Designing a nanobody against a Nitrosotalea UspA domain protein

Our target is a UspA domain protein from Nitrosotalea, a member of the universal stress protein family.

Target sequence: MFKHIFVPYDGSNYSKHAFQVALEIATKFGSKITLVTCLFRPPEDESFYISEHIKNMDSLKNNAIIDLARLQEIAKVNKISADVHVMSCNSAVEALTTFANSNKVDLIVMGTRGNTGFKPLLLGSVSIGVSQHATCPILLVK

The site is mostly helical. One stretch of the target offers N13, K16, H17, F19, Q20 and E24, and another offers D67, R70, L71, I74 and V77. Our binder is a nanobody of 114 residues, numbered sequentially along the chain and not by an antibody convention.

Starting design: QVQLQESGGGLVQAGGSLRLSCAASGSISDDDWVGWYRQAPGKQREFVAISLTLRNVYAGSVKGRFTISRDNAKNTVYLQMNSLEPEDTAVYYCNVDTDYGDYWGQGTQVTVSA

Here is the predicted structure of the unmutated complex.
Amino acid sequence: MFKHIFVPYDGSNYSKHAFQVALEIATKFGSKITLVTCLFRPPEDESFYISEHIKNMDSLKNNAIIDLARLQEIAKVNKISADVHVMSCNSAVEALTTFANSNKVDLIVMGTRGNTGFKPLLLGSVSIGVSQHATCPILLVK
Amino acid sequence: QVQLQESGGGLVQAGGSLRLSCAASGSISDDDWVGWYRQAPGKQREFVAISLTLRNVYAGSVKGRFTISRDNAKNTVYLQMNSLEPEDTAVYYCNVDTDYGDYWGQGTQVTVSA
């Protein structure tokens, strides 16, 4: 049980806490971890700022790759196998749940909020949506 | 914006000890990750130690010899390095990863002679 843990990551302290919890679980169960960062891509019919958005996307992708590589190294020194992915997506909920279902993950560990979370709310829209649509257990980390 | 300044590097004989300090210009919270990395000549920067919220994590080559700690009241991160070996010779970099940014110091040289 819990052989494949999926950790959505966006650089917030919420997702950092989620990664730490996933590490503890993976250490106990001998699990592998998959880390995913979703980057928003403009819909194809909204091209008004496409050159500026493309430039920003390259910078965000590079930063995400660097961040995920650090987490992968932390997992490695803890003897945990970690795969990392950066995905372009229109909807984080759809992308994350589709990825989890397609890759047969058996636990999602994610933060209650992300970088854009509103602090008075206990759950962000992504964590609510993933909880409602995921087909495996989910652990929400504060 | 946080600025980091390392100090405490220098020349030491094998078997000796050094304590590195990293002074931050802004507040470090308990939720921030703090860490130390190093880069030897001709090599890529490598992980040394990180203080996560739940525990400290060390590279295998330094585990048991190095200890990361922090004093958030002083906005300072430490690396205690014991039983130093010539292979520990490198520039050591402090890192603080916050909700507002990922910050790096300019590095301090540690040289361990045989």
């Amino acid at each position: 049980m819990f052989k494949h843990i999926f950790v959505p990551y966006d650089g917030s302290n919420y997702s950092k806490h989620a990664f730490q919890v996933a590490l503890e679980i993976a250490t106990k169960f001998g699990s592998k971890i998959t880390l995913v960062t979703c980057l928003f891509r403009p819909p194809e019919d909204e091209s008004f700022y496409i050159s500026e958005h493309i430039k920003n996307m390259d910078s965000l992708k590079n930063n995400a790759i660097i961040d995920l590589a650090r987490l992968q190294e932390i997992a490695k020194v803890n003897k945990i196998s970690a795969d990392v992915h950066v995905m372009s997506c229109n909807s984080a909920v759809e992308a994350l749940t589709t990825f989890a279902n397609s890759n047969k993950v058996d636990l999602i560990v994610m933060g209650t909020r992300g970088n854009t979370g509103f602090k008075p709310l206990l759950l962000g829209s992504v964590s609510i949506g993933v909880s409602q649509h995921a087909t495996c257990p989910i652990l929400l980390v504060k | 914006q946080v600025q980091l300044q390392e100090s405490g590097g220098g020349l030491v004989q094998a078997g000796g000890s050094l304590r590195l300090s990293c002074a931050a210009s802004g507040s470090i919270s308990d939720d921030d990750w703090v860490g130390w990395y190093r880069q030897a000549p001709g090599k890529q920067r490598e992980f040394v130690a990180i203080s996560l919220t739940l525990r400290n994590v060390y590279a295998g080559s330094v585990k048991g010899r190095f200890t990361i700690s922090r004093d958030n009241a002083k906005n300072t991160v430490y690396l205690q390095m014991n039983s130093l070996e010539p292979e520990d010779t490198a520039v050591y970099y402090c890192n603080v990863d916050t909700d507002y940014g990922d910050y790096w110091g300019q590095g301090t040289q540690v040289t361990v002679s045989a």

At the outset, the binder's CDR1 reaches both stretches, CDR2 lies against target Q20, E24 and I74, and an acidic CDR3 faces target N13, K16 and R70. Every structure and outcome here is computed, and none is a laboratory measurement. Each trial starts from the best design so far, which we call the template, and is compared with it. Substitutions are always in the binder.

Trial 1. For D99→V, in CDR3, the predicted effect on binding is strongly unfavorable. D99 rests against target N13 and hydrogen bonds to its backbone. Valine's branched hydrocarbon side chain cannot make that bond, which may be the trouble, but the variant cannot be placed reliably on the target, so we have no new contacts to inspect. The template stands.

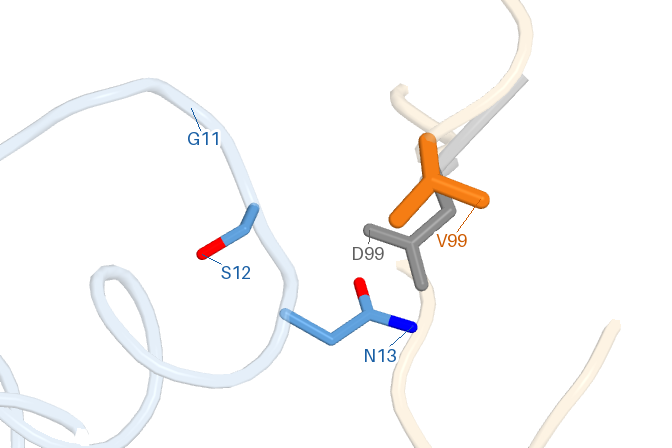
D99→V near target G11, S12 and N13, with the old side chain gray, the new one orange and target residues blue. The close-ups each come from a single predicted structure, whose polar contacts are dashed; some don't hold up in repeat predictions, and the text doesn't count them.

Trial 2. Variant L54→I, in CDR2, modelled against the target, shows essentially no change in affinity. Both residues touch target Q20 and bond to it through their backbone, and isoleucine also reaches target E24. Two greasy side chains of equal size seem interchangeable here, and we keep leucine.

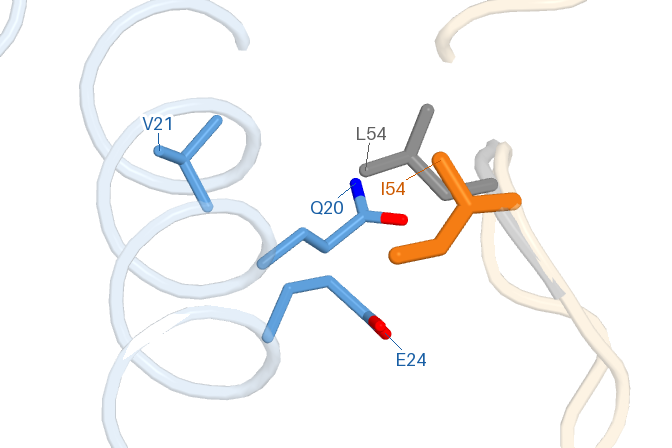
L54→I beside target Q20, V21 and E24.

Trial 3. For D97→N, in CDR3, predicted binding is higher. Aspartate forms salt bridges with target K16 and R70. Asparagine gives those up but hydrogen bonds to K16 through both side chain and backbone. Elsewhere, binder W33 and L52 gain contact with target I74, while binder N95 loses its bond to R70. Perhaps a neutral group, cheaper to strip of water, lets the binder settle more closely. N97 joins the template.

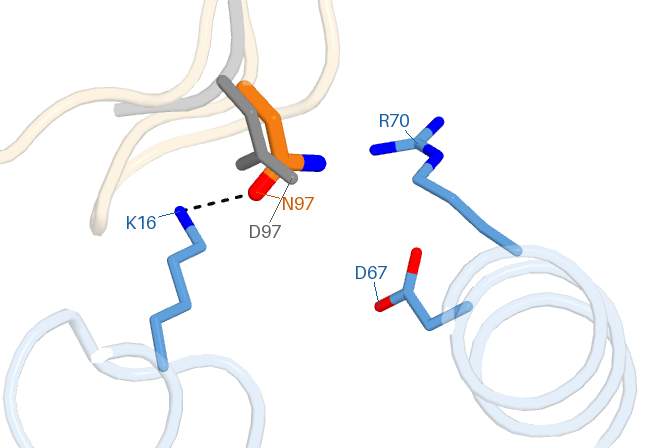
D97→N among target K16, D67 and R70.

Trial 4. Here's what D32→S in CDR1 and T53→I in CDR2 do together: they lower predicted affinity. Serine loses the hydrogen bond that D32 makes to target N13. Isoleucine touches target H17 and keeps the backbone bond to target Q20, but lacks threonine's hydroxyl, which also bonds to Q20. Binder W33 slips from Q20 and I74 as well. Either substitution could be responsible, and we keep neither.

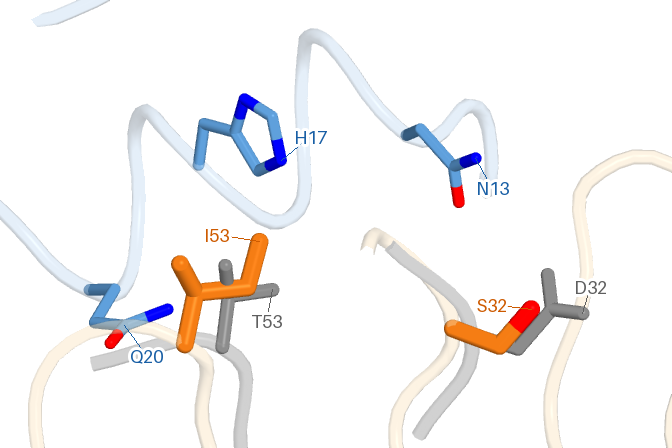
D32→S and T53→I with target N13, H17 and Q20.

Trial 5. The computed effect of D99→Q on binding is favorable. Glutamine preserves the bond to the backbone of target N13 and, being longer, also lies against target S12. Binder N97 gains contact with target R70, although its backbone bond to K16 goes, as do binder D32's bond to N13 and binder V57's contact with I74. The extra reach plausibly outweighs those losses. Q99 is carried forward.

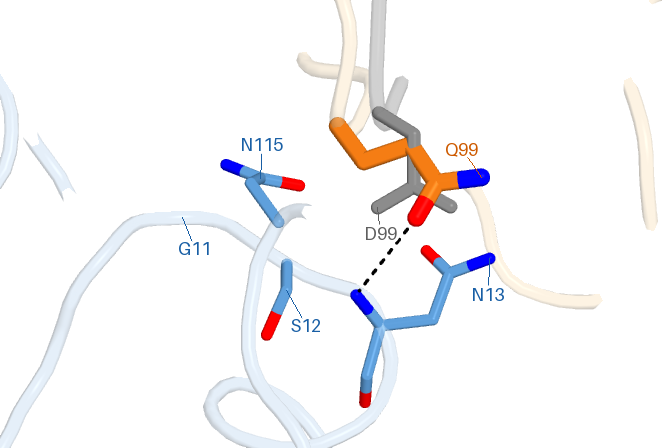
D99→Q near target G11, S12, N13 and N115.

Trial 6. Variant T98→I, in CDR3, shows a large loss in predicted affinity. Threonine only grazes target G11 and K16, isoleucine only grazes K16, and binder N97 even recovers its backbone bond to K16. The contacts do not explain this result. Threonine may help shape the loop, but that is a guess. T98 stays.

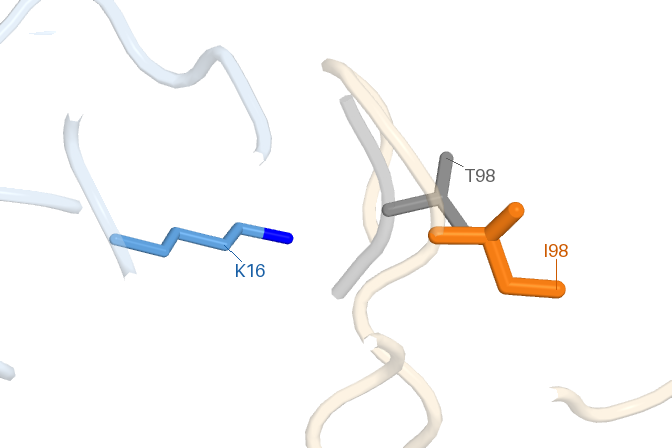
T98→I next to target K16.

Trial 7. For L54→W with R55→F, both in CDR2, modelled binding is higher. Where leucine offers just a backbone bond to target Q20, tryptophan keeps that bond and spreads over target H17, Q20 and V21. Phenylalanine surrenders arginine's salt bridge to target E24 and hydrogen bond to N78, and instead lies against Q20, L23 and E24. Binder T53 also meets H17. Broad rings seem to suit this helix face, though we cannot divide the credit. Both enter the template.

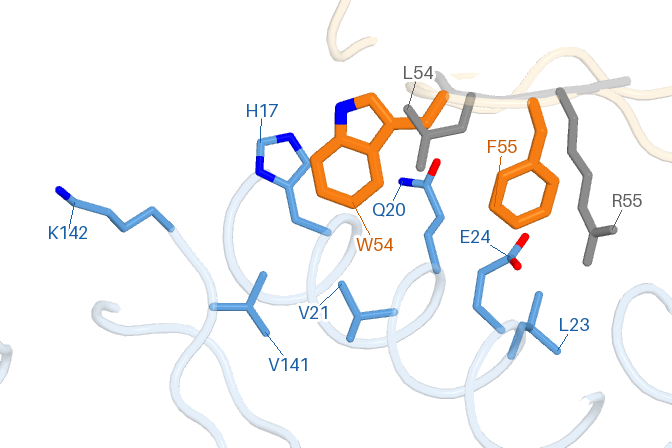
L54→W and R55→F with target H17, Q20, V21, L23 and E24.

Trial 8. Here's what Q99→H does to this binder: it lowers predicted affinity. Histidine still touches target S12 but loses N13, including the bond to its backbone. New bonds from binder Y37 to target R70 and from the N97 backbone to target K16 do not compensate. Being polar is apparently not enough, and the stiff ring may be unable to aim as glutamine does. We keep Q99.

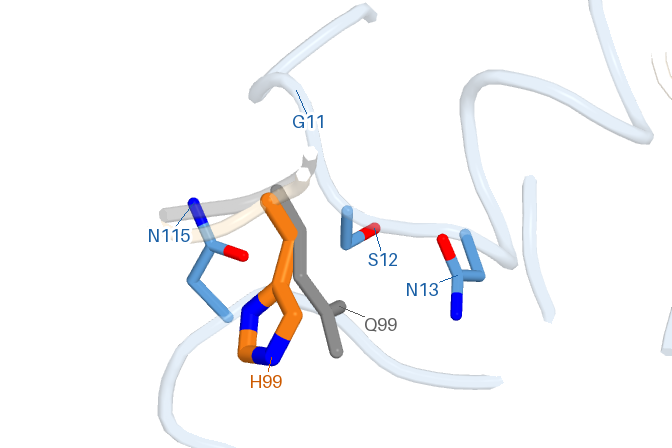
Q99→H near target G11, S12, N13 and N115.

Trial 9. For D31→N, in CDR1, the predicted effect on binding is about nil. Aspartate hydrogen bonds to target N13 and H17. Asparagine keeps the H17 bond and still rests against N13, without bonding to it. Neither the charge nor the N13 bond looks essential, and the template is unchanged.

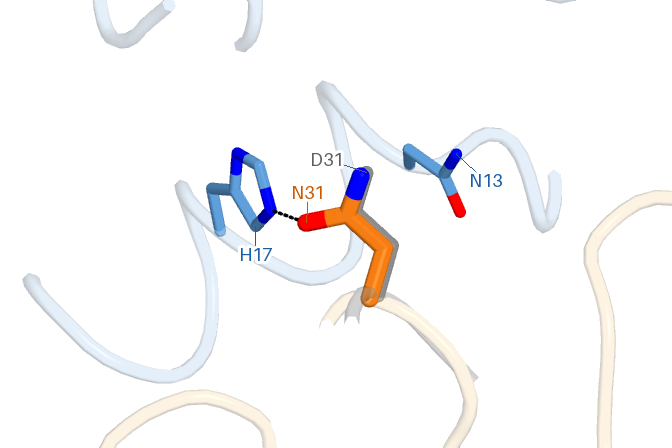
D31→N beside target N13 and H17.

Trial 10. Variant T53→L, modelled against the target, shows a loss in affinity. Leucine retains the contact with target H17 and the backbone bond to target Q20, but the side-chain bond to Q20 disappears. Isoleucine loses that same bond in trial 4, and with this substitution standing alone we have better reason to think the hydroxyl matters. T53 stays.

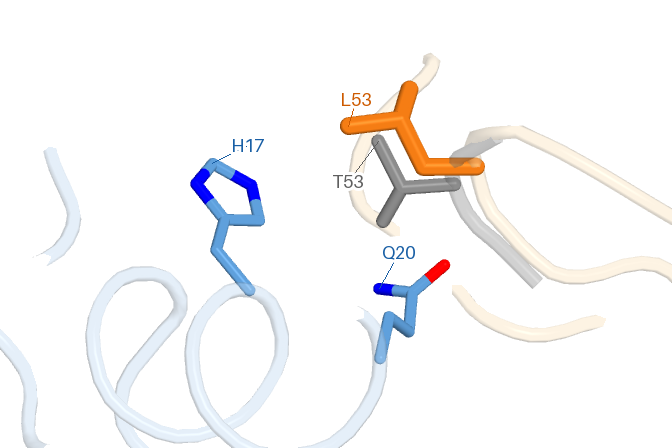
T53→L against target H17 and Q20.

Trial 11. For T53→P with N97→D, predicted binding is much lower. The variant finds no dependable placement, so we can reason only from the old contacts. Proline removes the hydroxyl that bonds to target Q20 and constrains the backbone. Aspartate, between target K16 and R70, reverses the substitution of trial 3. Both may contribute, and neither is kept.

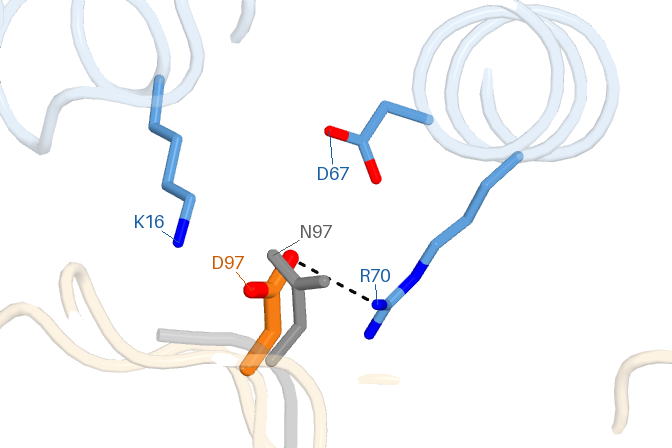
The N97→D half of the pair, among target K16, D67 and R70.

Trial 12. Here's what Q99→E does: it leaves predicted affinity about where it is. Glutamate keeps glutamine's contacts with target S12 and N13 and the bond to the N13 backbone, and adds a further bond to N13. Set beside valine, aspartate and histidine, this suggests that position 99 needs a long, flexible, polar side chain, with or without negative charge. Q99 remains.

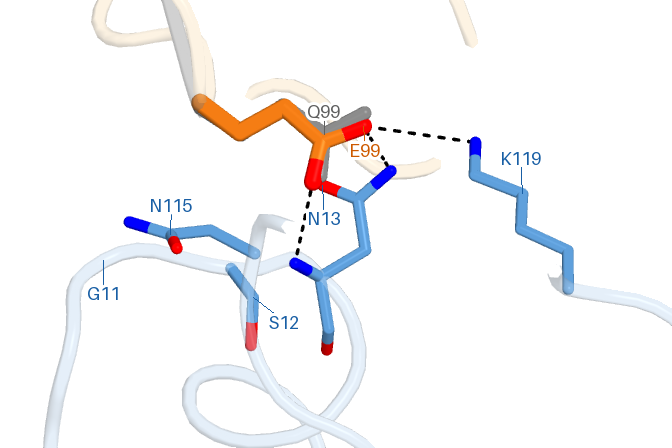
Q99→E near target S12, N13, N115 and K119.

Trial 13. The computed effect of W54→I with D102→N, the latter in CDR3, is strongly unfavorable. Isoleucine keeps target H17 and Q20 but no longer reaches V21, while binder D31 and T53 lose H17 and binder F55 loses Q20. Asparagine trades the salt bridge with target R70 for hydrogen bonds to D67 and R70. The smaller side chain, the lost charge or both could be to blame. The template stands.

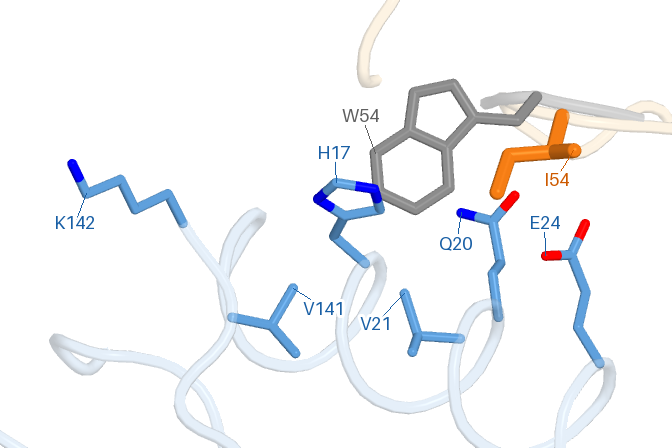
The W54→I half of the pair, near target H17, Q20, V21 and E24.

Trial 14. The variant with L52→I in CDR2 and N95→R in CDR3 shows a large loss in predicted affinity. L52 bridges target Q20 and I74, while N95 only brushes target R70. The variant's position is too uncertain to give contacts. Isoleucine's earlier branch might fit poorly, or the new arginine might be repelled by R70. We adopt neither.

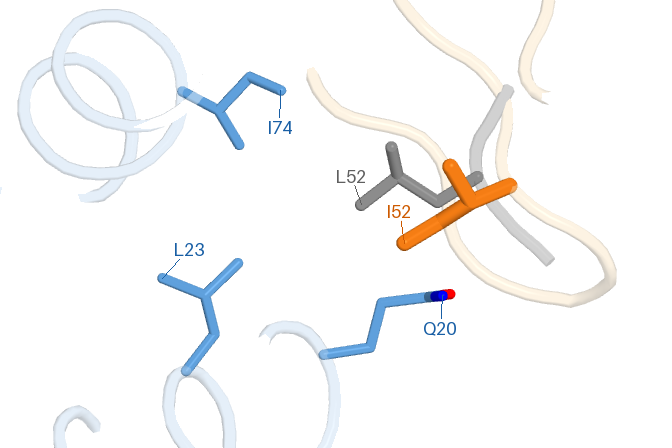
L52→I near target Q20, L23 and I74, with the variant laid onto the earlier design's pose.

Trial 15. For W54→T, modelled binding is lower. Threonine gives up tryptophan's hold on target H17, Q20 and V21 and merely skims E24. Its neighbors suffer too: binder T53 leaves H17, and binder F55 leaves Q20 and L23. This isolates position 54 and suggests that the large ring helps seat the whole loop. W54 stays.

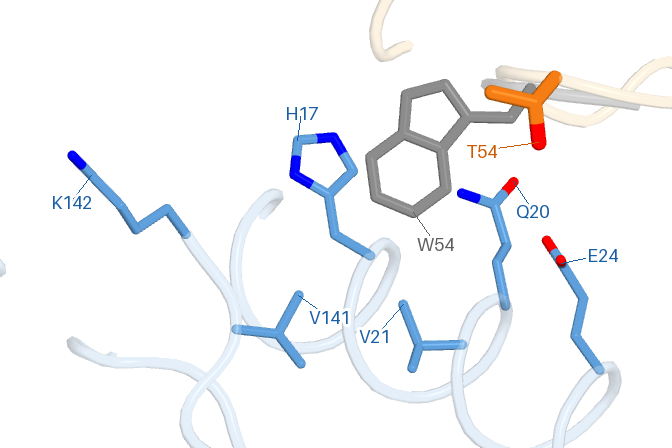
W54→T near target H17, Q20, V21 and E24.

Trial 16. Here's what D31→K and T53→N do together: they sharply lower predicted affinity. Lysine touches target N13 but loses aspartate's bonds to N13 and H17. Asparagine, though polar, reproduces none of threonine's bonds to target Q20, and binder W54 and F55 lose their bond and contact there too. CDR2 appears to loosen, but we cannot say which substitution drives that. Both are dropped.

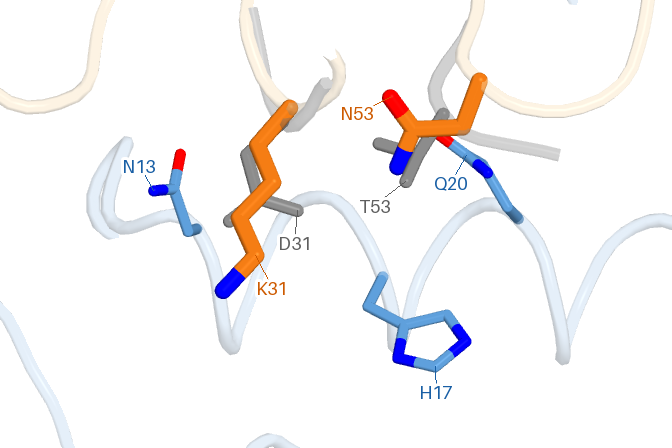
D31→K and T53→N with target N13, H17 and Q20.

Trial 17. For W33→T, in CDR1, the predicted effect on binding is strongly unfavorable. Tryptophan spans both helical stretches, touching target K16, F19, Q20, L71 and I74. With threonine, no trustworthy arrangement of the complex emerges. So small a side chain probably leaves this largely hydrophobic patch unfilled. We keep W33.

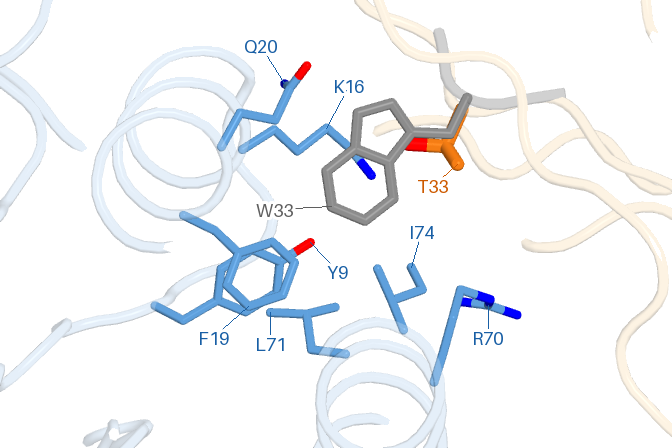
W33→T among target K16, F19, Q20, L71 and I74, with the variant laid onto the earlier design's pose.

Trial 18. Variant I50→V with W54→P, both in CDR2, shows a large loss in modelled affinity. Valine still touches target I74, as isoleucine does. Proline makes no lasting target contact, and binder T53 loses both H17 and its side-chain bond to Q20. Proline is the likelier cause, given trial 15, although valine is never tested alone. Neither is kept.

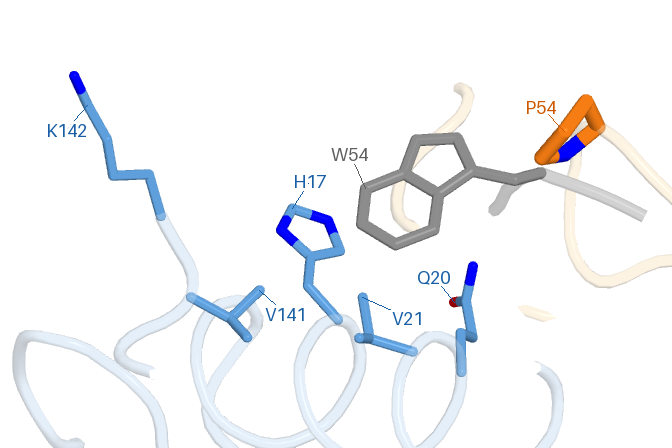
The W54→P half of the pair, near target H17, Q20 and V21.

The best design overall is therefore the template from trial 7, carrying L54→W, R55→F, D97→N and D99→Q. Its interface is modelled with confidence, and it is predicted to bind far better than the starting design.

Final design: QVQLQESGGGLVQAGGSLRLSCAASGSISDDDWVGWYRQAPGKQREFVAISLTWFNVYAGSVKGRFTISRDNAKNTVYLQMNSLEPEDTAVYYCNVNTQYGDYWGQGTQVTVSA

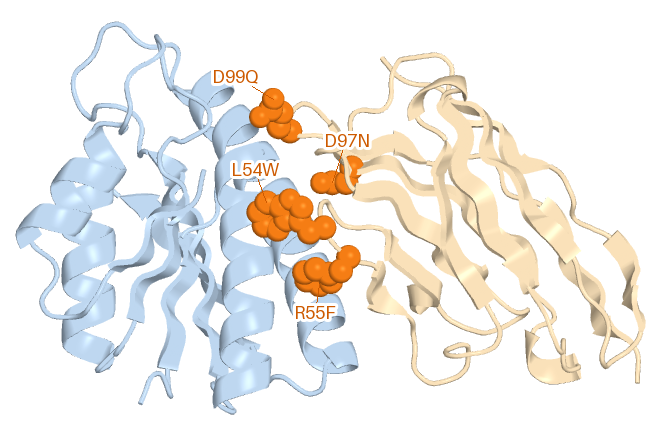
The final complex, with the target pale blue, the binder pale orange and side chains that differ from the start as orange spheres.

So what does this target want from a binder? The predictions favor aromatic cover for its helices: tryptophan at binder position 33, reaching target F19, L71 and I74, and tryptophan at 54 paired with phenylalanine at 55, running from target H17 to E24. Between them, they favor threonine at 53, whose hydroxyl bonds to target Q20. Binder F47, I50, L52 and V57 supply hydrophobic contact around target I74 and V77, though none is tested alone.

At the polar end, the predictions favor asparagine over aspartate at binder position 97, facing target K16, and glutamine or glutamate at 99, reaching the backbone of target N13. Position 31 accepts aspartate or asparagine. D102's salt bridge to target R70 seems worth keeping, though its value is not isolated. The predictions argue against shrinking either tryptophan, against leucine at 53 or isoleucine at 98, and against valine or histidine at 99. Proline in CDR2 and new positive charges at 31 or 95 also look risky, but those appear only alongside other substitutions.